Student: A phenylalanine on a helix, near a run of strand residues, marks this site on an archaeal DUF211 domain-containing protein. The binder is an antibody Fv, numbered sequentially along each chain.

The target is: MAKGLIRIVLDILKPHEPTLPYFAKFLSEVNGVEGVNITLMEIDKETENIKVTMQGNDLNFEEISNAIEQYGGSIHSVDEVVAGKTMVEEVTTPQD

The starting design is: VH: EVQLVESGGGLVQPGGSLRLSCAASGFTFSDKGMSWVRQAPGKGLEWVATISADGGSTYYLDSVKGRFTISRDSSKNTLYLQMNSLRAEDTAVYYCAPAVAMIDAYWGQGTLVTVSS VL: DIQMTQSPSSLSASVGDRVTITCKASQNIQLLLAWYQQKPGKAPKTLIYLASKLQTGVPSRFSGSGSGTDFTLTISSLQPEDFATYFCLQVLSMPYTFGQGTKVEIK

This is the structural model for those sequences.
Amino acid sequence: MAKGLIRIVLDILKPHEPTLPYFAKFLSEVNGVEGVNITLMEIDKETENIKVTMQGNDLNFEEISNAIEQYGGSIHSVDEVVAGKTMVEEVTTPQD
Amino acid sequence: EVQLVESGGGLVQPGGSLRLSCAASGFTFSDKGMSWVRQAPGKGLEWVATISADGGSTYYLDSVKGRFTISRDSSKNTLYLQMNSLRAEDTAVYYCAPAVAMIDAYWGQGTLVTVSS
Amino acid sequence: DIQMTQSPSSLSASVGDRVTITCKASQNIQLLLAWYQQKPGKAPKTLIYLASKLQTGVPSRFSGSGSGTDFTLTISSLQPEDFATYFCLQVLSMPYTFGQGTKVEIK
């Protein structure tokens, strides 16, 4: 059984534009993405640091990275990666 | 600026217990999942356990499951590994590192665990 | 589990040589691969993350390429301080797994 990427949490630095609702909507349109959550962590004069959680089925990290960079975002860290069965099962982490 | 300092290793008999600690500084500890990785003398690297940033999820190498417990205390910026029922094959240098994929894995110097009669 | 196979297991090279080390994953790991350098008696040091991104402070003679299952670490002009063992690591899924390592020795 091959495993695919079902959840990823990213630490991203981006310019103030686009706004977070627009950025979330844009990321949600990437193939395989079923949900996007964005938390503002810090805001500076020219940039903001955000935590982006993406969930879905067989997420494509390269497409996600390209989408983020299209709006001037930079991935500073990958804080969580979850892999699981794709296509026919949803994987809920059973650990606490 | 990032520092990870492991401690708590030592010589122990088979069946014994040790608790490893990893003190973290220079980054926001509570934002990062953390892992333990080990290296037996003269051998390659082996992932042992991971804990999520909020501490809600833990993951273990099959051979240590049920014997080792990974935990964290974000108020002390400290990661722990409780090792019970130790076996000779657990002899290794133990490193802590951020568990996150692809970010800087800031490795400490490690702490040696020797399990021997 | 995802197996990571490095080639070669060891190599001998001279200062100034171009060195290529490969890492093959048993399944698609996208870009979720890192490269580490380890000198005897020392902790591993991160060289490359996300398959191709150079860690801060790592000399530009190091580069990483590949995606999916086939990955390459290249040292464009080997220096005396580059004689070490190199490991790849996949972080797509647990158990996270390392390659067996490639020892680079002076010729």

How do they meet?

Tutor: That phenylalanine, target F61, lies against light-chain L31 and L50, while the heavy-chain CDR-H3 loop follows the target strand from H76 to V81. Every structure and every shift in binding here comes from computation, not measurement.

Student: The first step pairs heavy-chain T58->P with light-chain L92->V. What happens?

Tutor: T58, in CDR-H2, has no steady contact, and L92, in CDR-L3, rests on target L5. Predicted affinity is about unchanged, so the starting antibody remains the working design. The variant cannot be placed reliably, which leaves its contacts unknown.

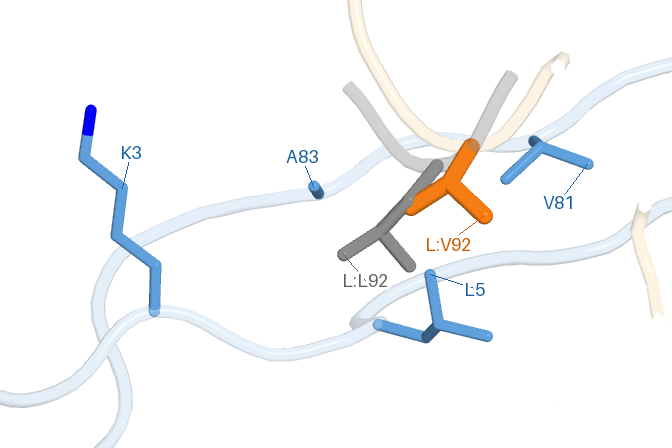
Light-chain L92->V is shown near target L5, V81 and A83, with the old side chain gray, the new one orange and target residues blue. Dashes in these pictures mark polar contacts in a single prediction; the text goes by what most predictions agree on, which may be fewer bonds.

Student: What about heavy-chain S52->Y and V100->L?

Tutor: S52, in CDR-H2, has no stable partner, while V100, in CDR-H3, touches target V78 and D79. The pair is a predicted gain and enters the working design. Y52 lies against target E80, L100 extends its reach to E80 and V81, and heavy-chain M102 now meets target S77. The larger side chains probably cover more of the strand, though neither can be credited alone.

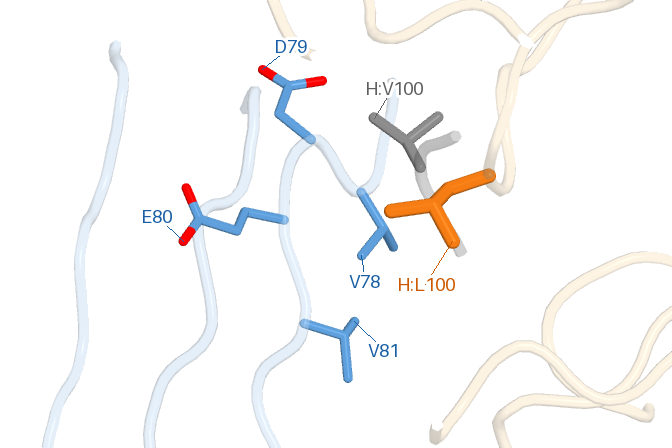
Heavy-chain V100->L is shown beside target V78, D79, E80 and V81.

Student: And light-chain Q30->A with L31->N, in CDR-L1?

Tutor: Q30 hydrogen-bonds to the backbone of target L59 and F61, and L31 leans on F61 and E62. This is a far poorer predicted binder, and it is dropped. No dependable pose emerges, but alanine cannot make glutamine's side-chain hydrogen bonds, and polar asparagine may suit the aromatic ring poorly.

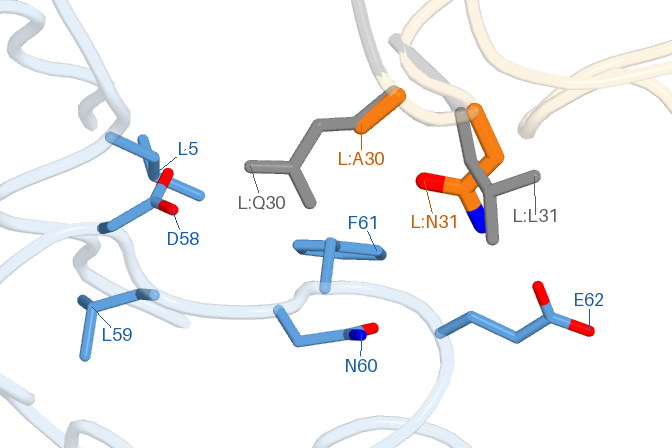
Light-chain Q30->A and L31->N are overlaid on the earlier pose, near target L59, F61 and E62.

Student: How does heavy-chain L100->I fare with light-chain L31->F?

Tutor: L100 spans target V78 through V81, and L31 sits against target F61 and E62. Predicted affinity decreases sharply, so both leucines stay. The new arrangement is too uncertain to read. Branching nearer the backbone, a bulky ring, or both could spoil the fit.

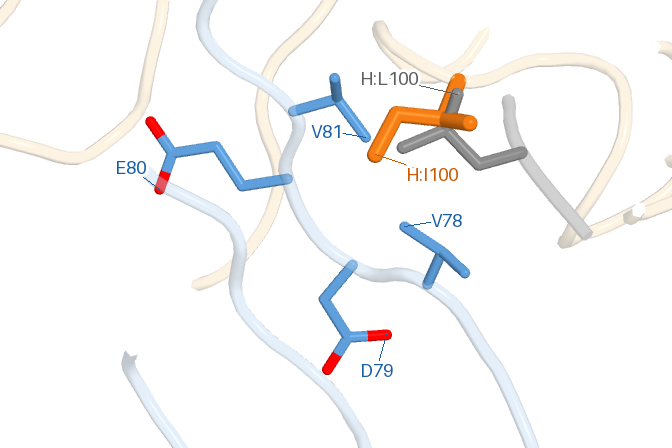
Heavy-chain L100->I appears with target V78 through V81.

Student: What does light-chain L32->M do alone?

Tutor: L32, in CDR-L1, touches both target F61 on the helix and V81 on the strand. The mutation is predicted to destabilize the complex greatly and is discarded. Without a trustworthy pose, I can only suggest that leucine's branched shape fills this spot better than flexible methionine.

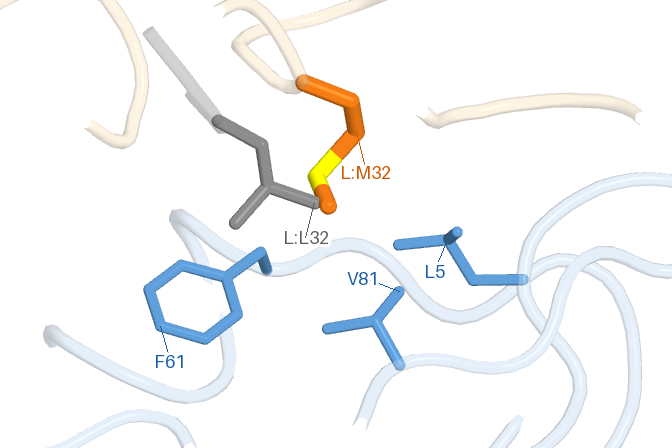
Light-chain L32->M is drawn among target L5, F61 and V81.

Student: Next come heavy-chain D31->S and light-chain L92->F. What follows?

Tutor: D31, in CDR-H1, grazes target M41 and D79, and L92 at this stage only brushes target L5, V81 and A83. The result is a better predicted binder, and both mutations are kept. S31 makes only faint contact with D79, whereas F92 settles against target G4 and L5. Glycine leaves backbone accessible to a flat ring, which may explain the gain, although removing an acid near D79 could also help.

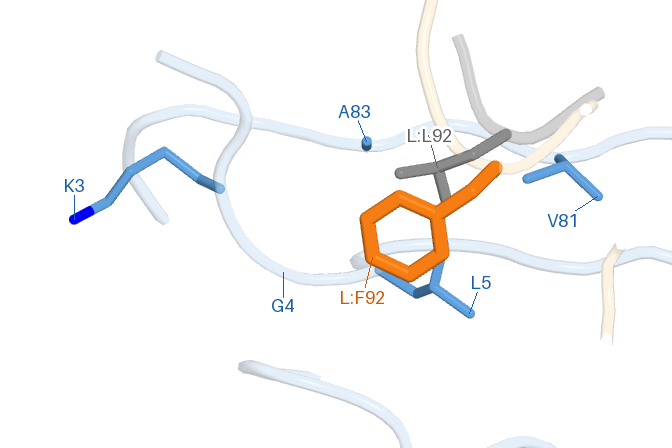
Light-chain L92->F is shown with target G4, L5, V81 and A83.

Student: What about heavy-chain Y52->E with light-chain S93->A?

Tutor: Y52 rests on target E80 and hydrogen-bonds to the V81 backbone, while S93, in CDR-L3, skims target A83. The step is a predicted loss and is set aside. Neither new residue holds a contact. Losing the ring and hydroxyl, and adding an acid near E80, probably outweighs the relief of a like-charge encounter between heavy-chain D54 and target E80.

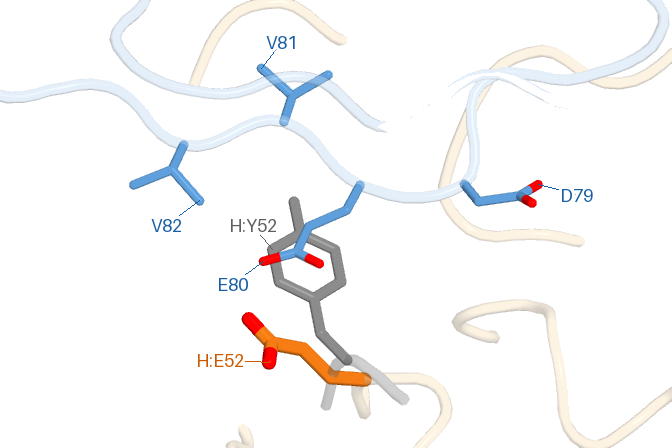
Heavy-chain Y52->E appears beside target D79, E80, V81 and V82.

Student: And heavy-chain Y52->S with light-chain F92->L?

Tutor: Y52 holds target E80 and V81, and F92 covers target G4 and L5. Restoring the starting residues is predicted to diminish binding greatly, so both rings stay. S52 has no lasting contact, and L92 keeps only L5. At least one aromatic side chain therefore seems important.

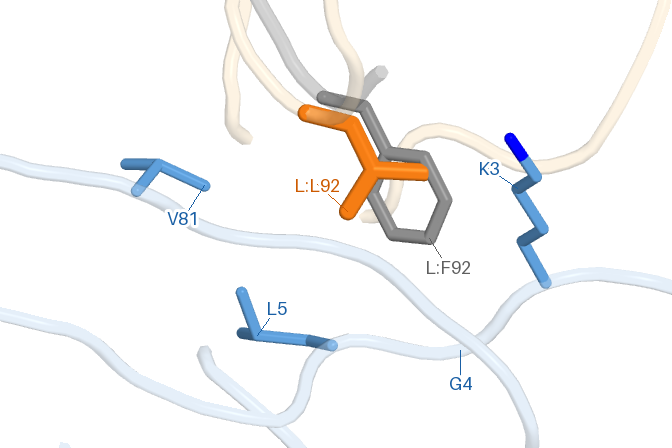
Light-chain F92->L is drawn near target K3, G4, L5 and V81.

Student: What if light-chain F92->L comes with heavy-chain L100->G?

Tutor: F92 again starts on target G4 and L5, and L100 on target V78, E80 and V81. This is a large predicted loss, and neither is kept. G100 scarcely reaches V78, L92 misses G4, and light-chain L32 loses target L5. Reduced nonpolar coverage is the likely cause.

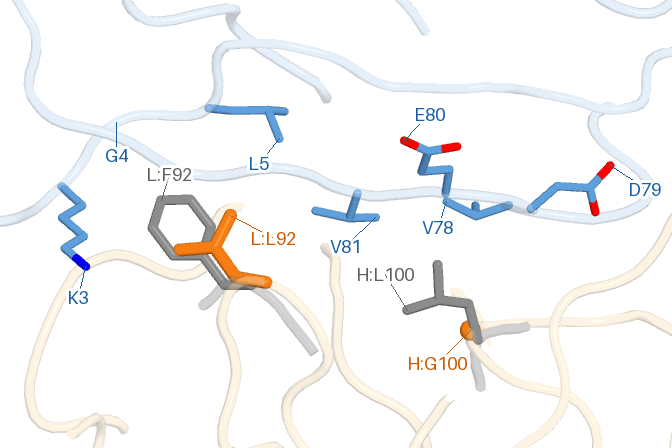
Light-chain F92->L and heavy-chain L100->G are shown with target G4, L5 and V78 through V81.

Student: How about heavy-chain I103->L?

Tutor: I103, in CDR-H3, lies against target H76, and their backbones share a hydrogen bond. Predicted affinity decreases steeply, so isoleucine remains. The variant has no reliable placement to explain why. Perhaps isoleucine's branching near the backbone favors the extended shape needed for pairing.

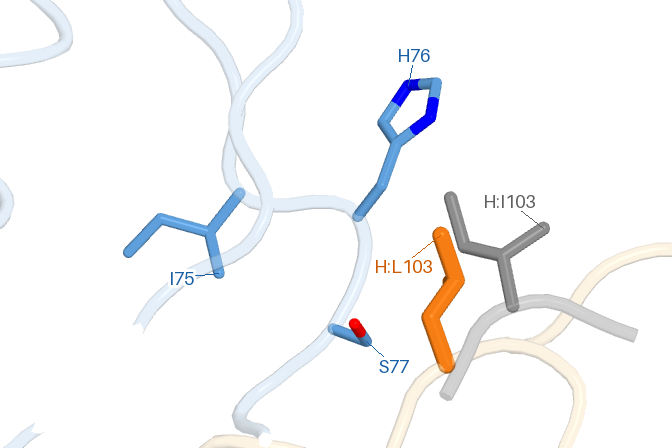
Heavy-chain I103->L is overlaid on the earlier pose beside target I75, H76 and S77.

Student: The next step combines heavy-chain A101->G and M102->G with light-chain Y49->F and S93->D. What changes?

Tutor: In CDR-H3, A101 touches target V78 and pairs with its backbone, and M102 rests on target S77. Framework Y49 has no steady contact, and S93 grazes target A83. Together the mutations are predicted to stabilize the complex, and all join the working design.

D93 forms a salt bridge with target K3 and presses against A83, F49 meets target H76, and G101 keeps the backbone bond. G102 only brushes the strand. Light-chain Y96 gains a hydrogen bond to the target V81 backbone, while heavy-chain I103 loses its hold on H76. The new charge pair plausibly contributes, but this step cannot separate the four.

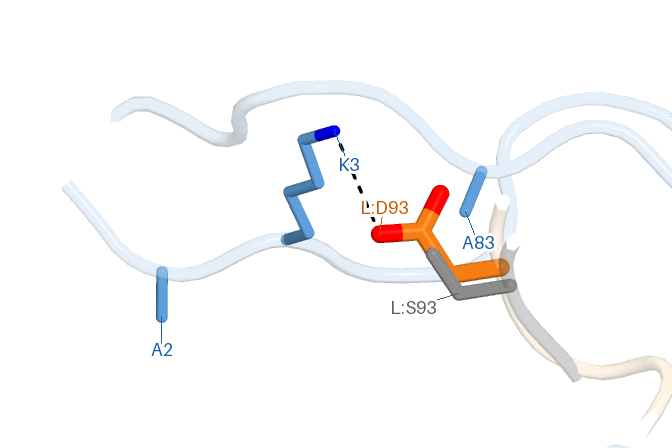
Light-chain S93->D is shown near target A2, K3 and A83.

Student: What does heavy-chain G101->K do?

Tutor: G101 pairs with target V78 through its backbone. Lysine gives a poorer predicted binder, so glycine stays. K101 touches V78 but lacks the hydrogen bond, and light-chain F92 slips off target G4. Accommodating a long, charged side chain may disturb the pairing.

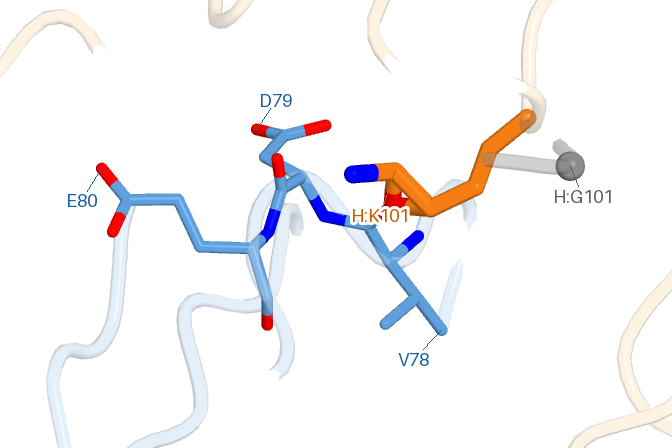
Heavy-chain G101->K appears with target V78, D79 and E80.

Student: And heavy-chain A99->I?

Tutor: A99, in CDR-H3, has no steady contact with the target. The mutation is predicted to boost binding greatly and is carried forward. I99 has no such contact either, so the effect looks indirect. Heavy-chain G33 and I103 gain backbone hydrogen bonds with target D79 and H76 respectively, and heavy-chain Y52 takes over from L100 against target V81. The larger side chain may brace the loops in a shape that matches the strand.

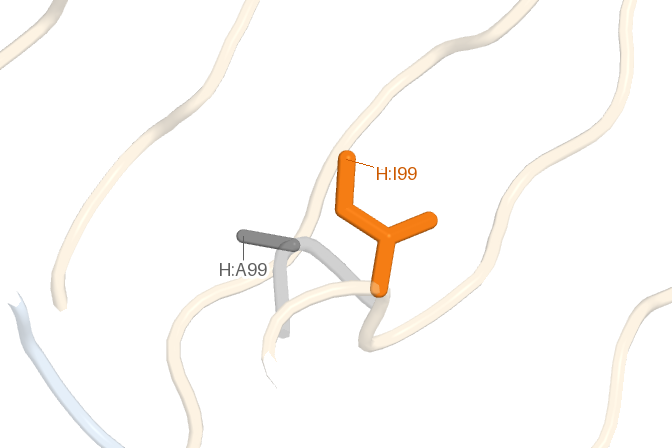
Heavy-chain A99->I is shown with no target residue close enough to draw.

Student: What about light-chain L31->A?

Tutor: L31 now rests on target E62. Predicted affinity holds roughly level, and the working design keeps leucine. A31 just brushes target F61. The salt bridge from heavy-chain D54 to target R7 disappears, as does the contact of light-chain L32 with target V81. Those contacts, like the L31 side chain, appear dispensable here.

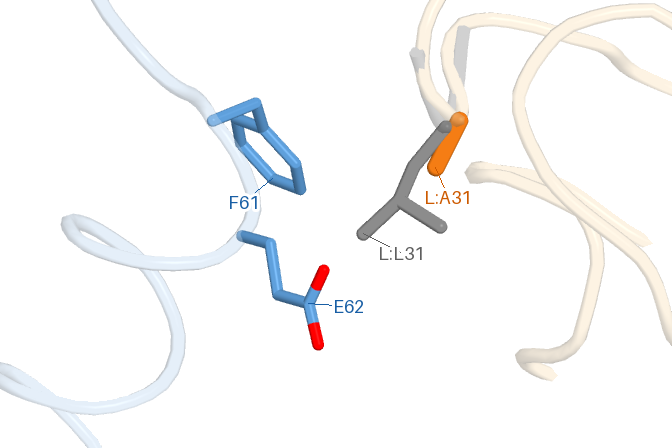
Light-chain L31->A is drawn beside target F61 and E62.

Student: How do heavy-chain I103->Y and light-chain D93->K fare?

Tutor: I103 touches and pairs with target H76, and D93 makes the salt bridge to target K3. The predicted loss is large, and both are rejected. Y103 merely grazes target S77, and K93 keeps only A83. Light-chain L32 leaves target F61, though light-chain K53 picks up target I75. Both the broken backbone pairing and a positive charge near K3 could be responsible.

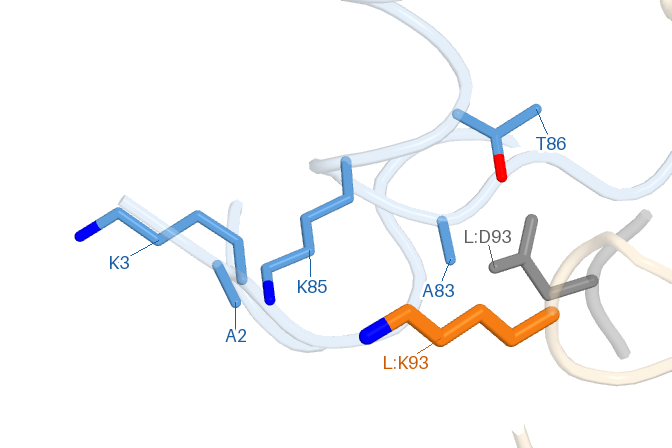
Light-chain D93->K is shown near target K3, A83 and K85.

Student: And heavy-chain G101->F with light-chain F92->E?

Tutor: G101 bonds to the target V78 backbone, and F92 covers target G4 and L5. This is a much poorer predicted binder and is not adopted. F101 keeps the bond and touches V78, while E92 retains only L5. Light-chain Q30 gains contact with target N60 and F61, but heavy-chain G33 loses its bond to target D79, and heavy-chain Y52 and L100 lose some packing along the strand. The new ring may displace neighboring loops, and glutamate probably suits the nonpolar patch poorly.

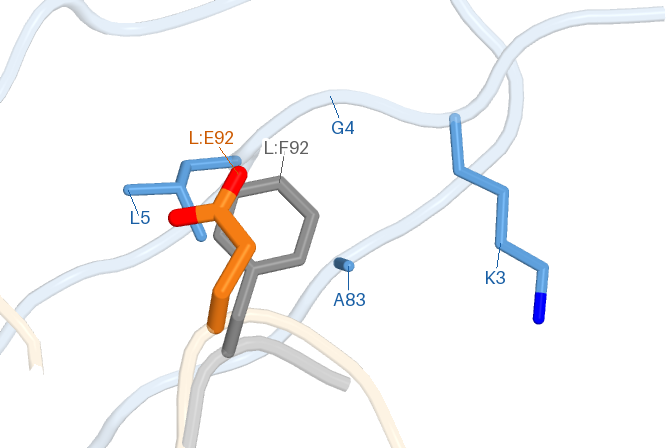
Light-chain F92->E appears with target K3, G4, L5 and A83.

Student: Which design comes out best overall?

Tutor: The working design after heavy-chain A99->I, a far better predicted binder than the start. It carries heavy-chain D31->S, S52->Y, A99->I, V100->L, A101->G and M102->G, plus light-chain Y49->F, L92->F and S93->D.

Its sequence is: VH: EVQLVESGGGLVQPGGSLRLSCAASGFTFSSKGMSWVRQAPGKGLEWVATIYADGGSTYYLDSVKGRFTISRDSSKNTLYLQMNSLRAEDTAVYYCAPILGGIDAYWGQGTLVTVSS VL: DIQMTQSPSSLSASVGDRVTITCKASQNIQLLLAWYQQKPGKAPKTLIFLASKLQTGVPSRFSGSGSGTDFTLTISSLQPEDFATYFCLQVFDMPYTFGQGTKVEIK

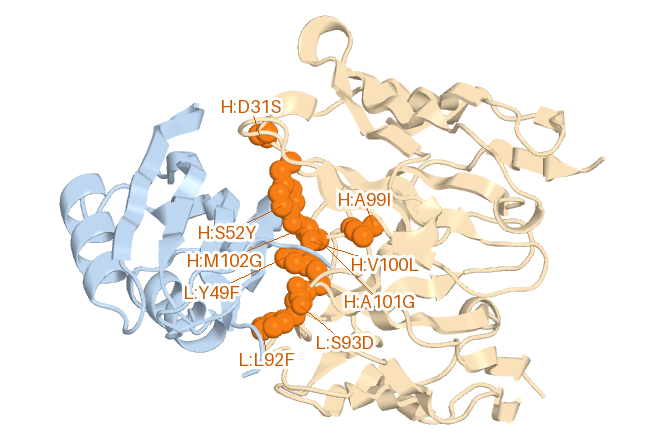
The whole final complex is shown with the target pale blue, the binder pale orange and side chains that differ from the start as orange spheres.

Student: So what does this target want from a binder?

Tutor: The predictions favor backbone pairing with target H76, V78 and D79, supplied by heavy-chain I103, G101 and G33. Around that, they favor heavy-chain isoleucine at 99, apparently as a support, with leucine at 100 and tyrosine at 52 covering the strand.

On the light-chain side, they favor Q30 for hydrogen bonds to the target L59 and F61 backbone, leucine at 32 against target L5, F61 and V81, an aromatic ring at 92 over target G4 and L5, and an acid at 93 facing target K3. Several of these preferences rest on combined mutations, so they are less certain individually.

They argue against lysine at heavy-chain 101 and, more tentatively, against shrinking heavy-chain 52 or 100, or placing like charges opposite target K3 or E80. Even similar side chains deserve caution, since heavy-chain I103->L and light-chain L32->M each bring a large predicted loss alone.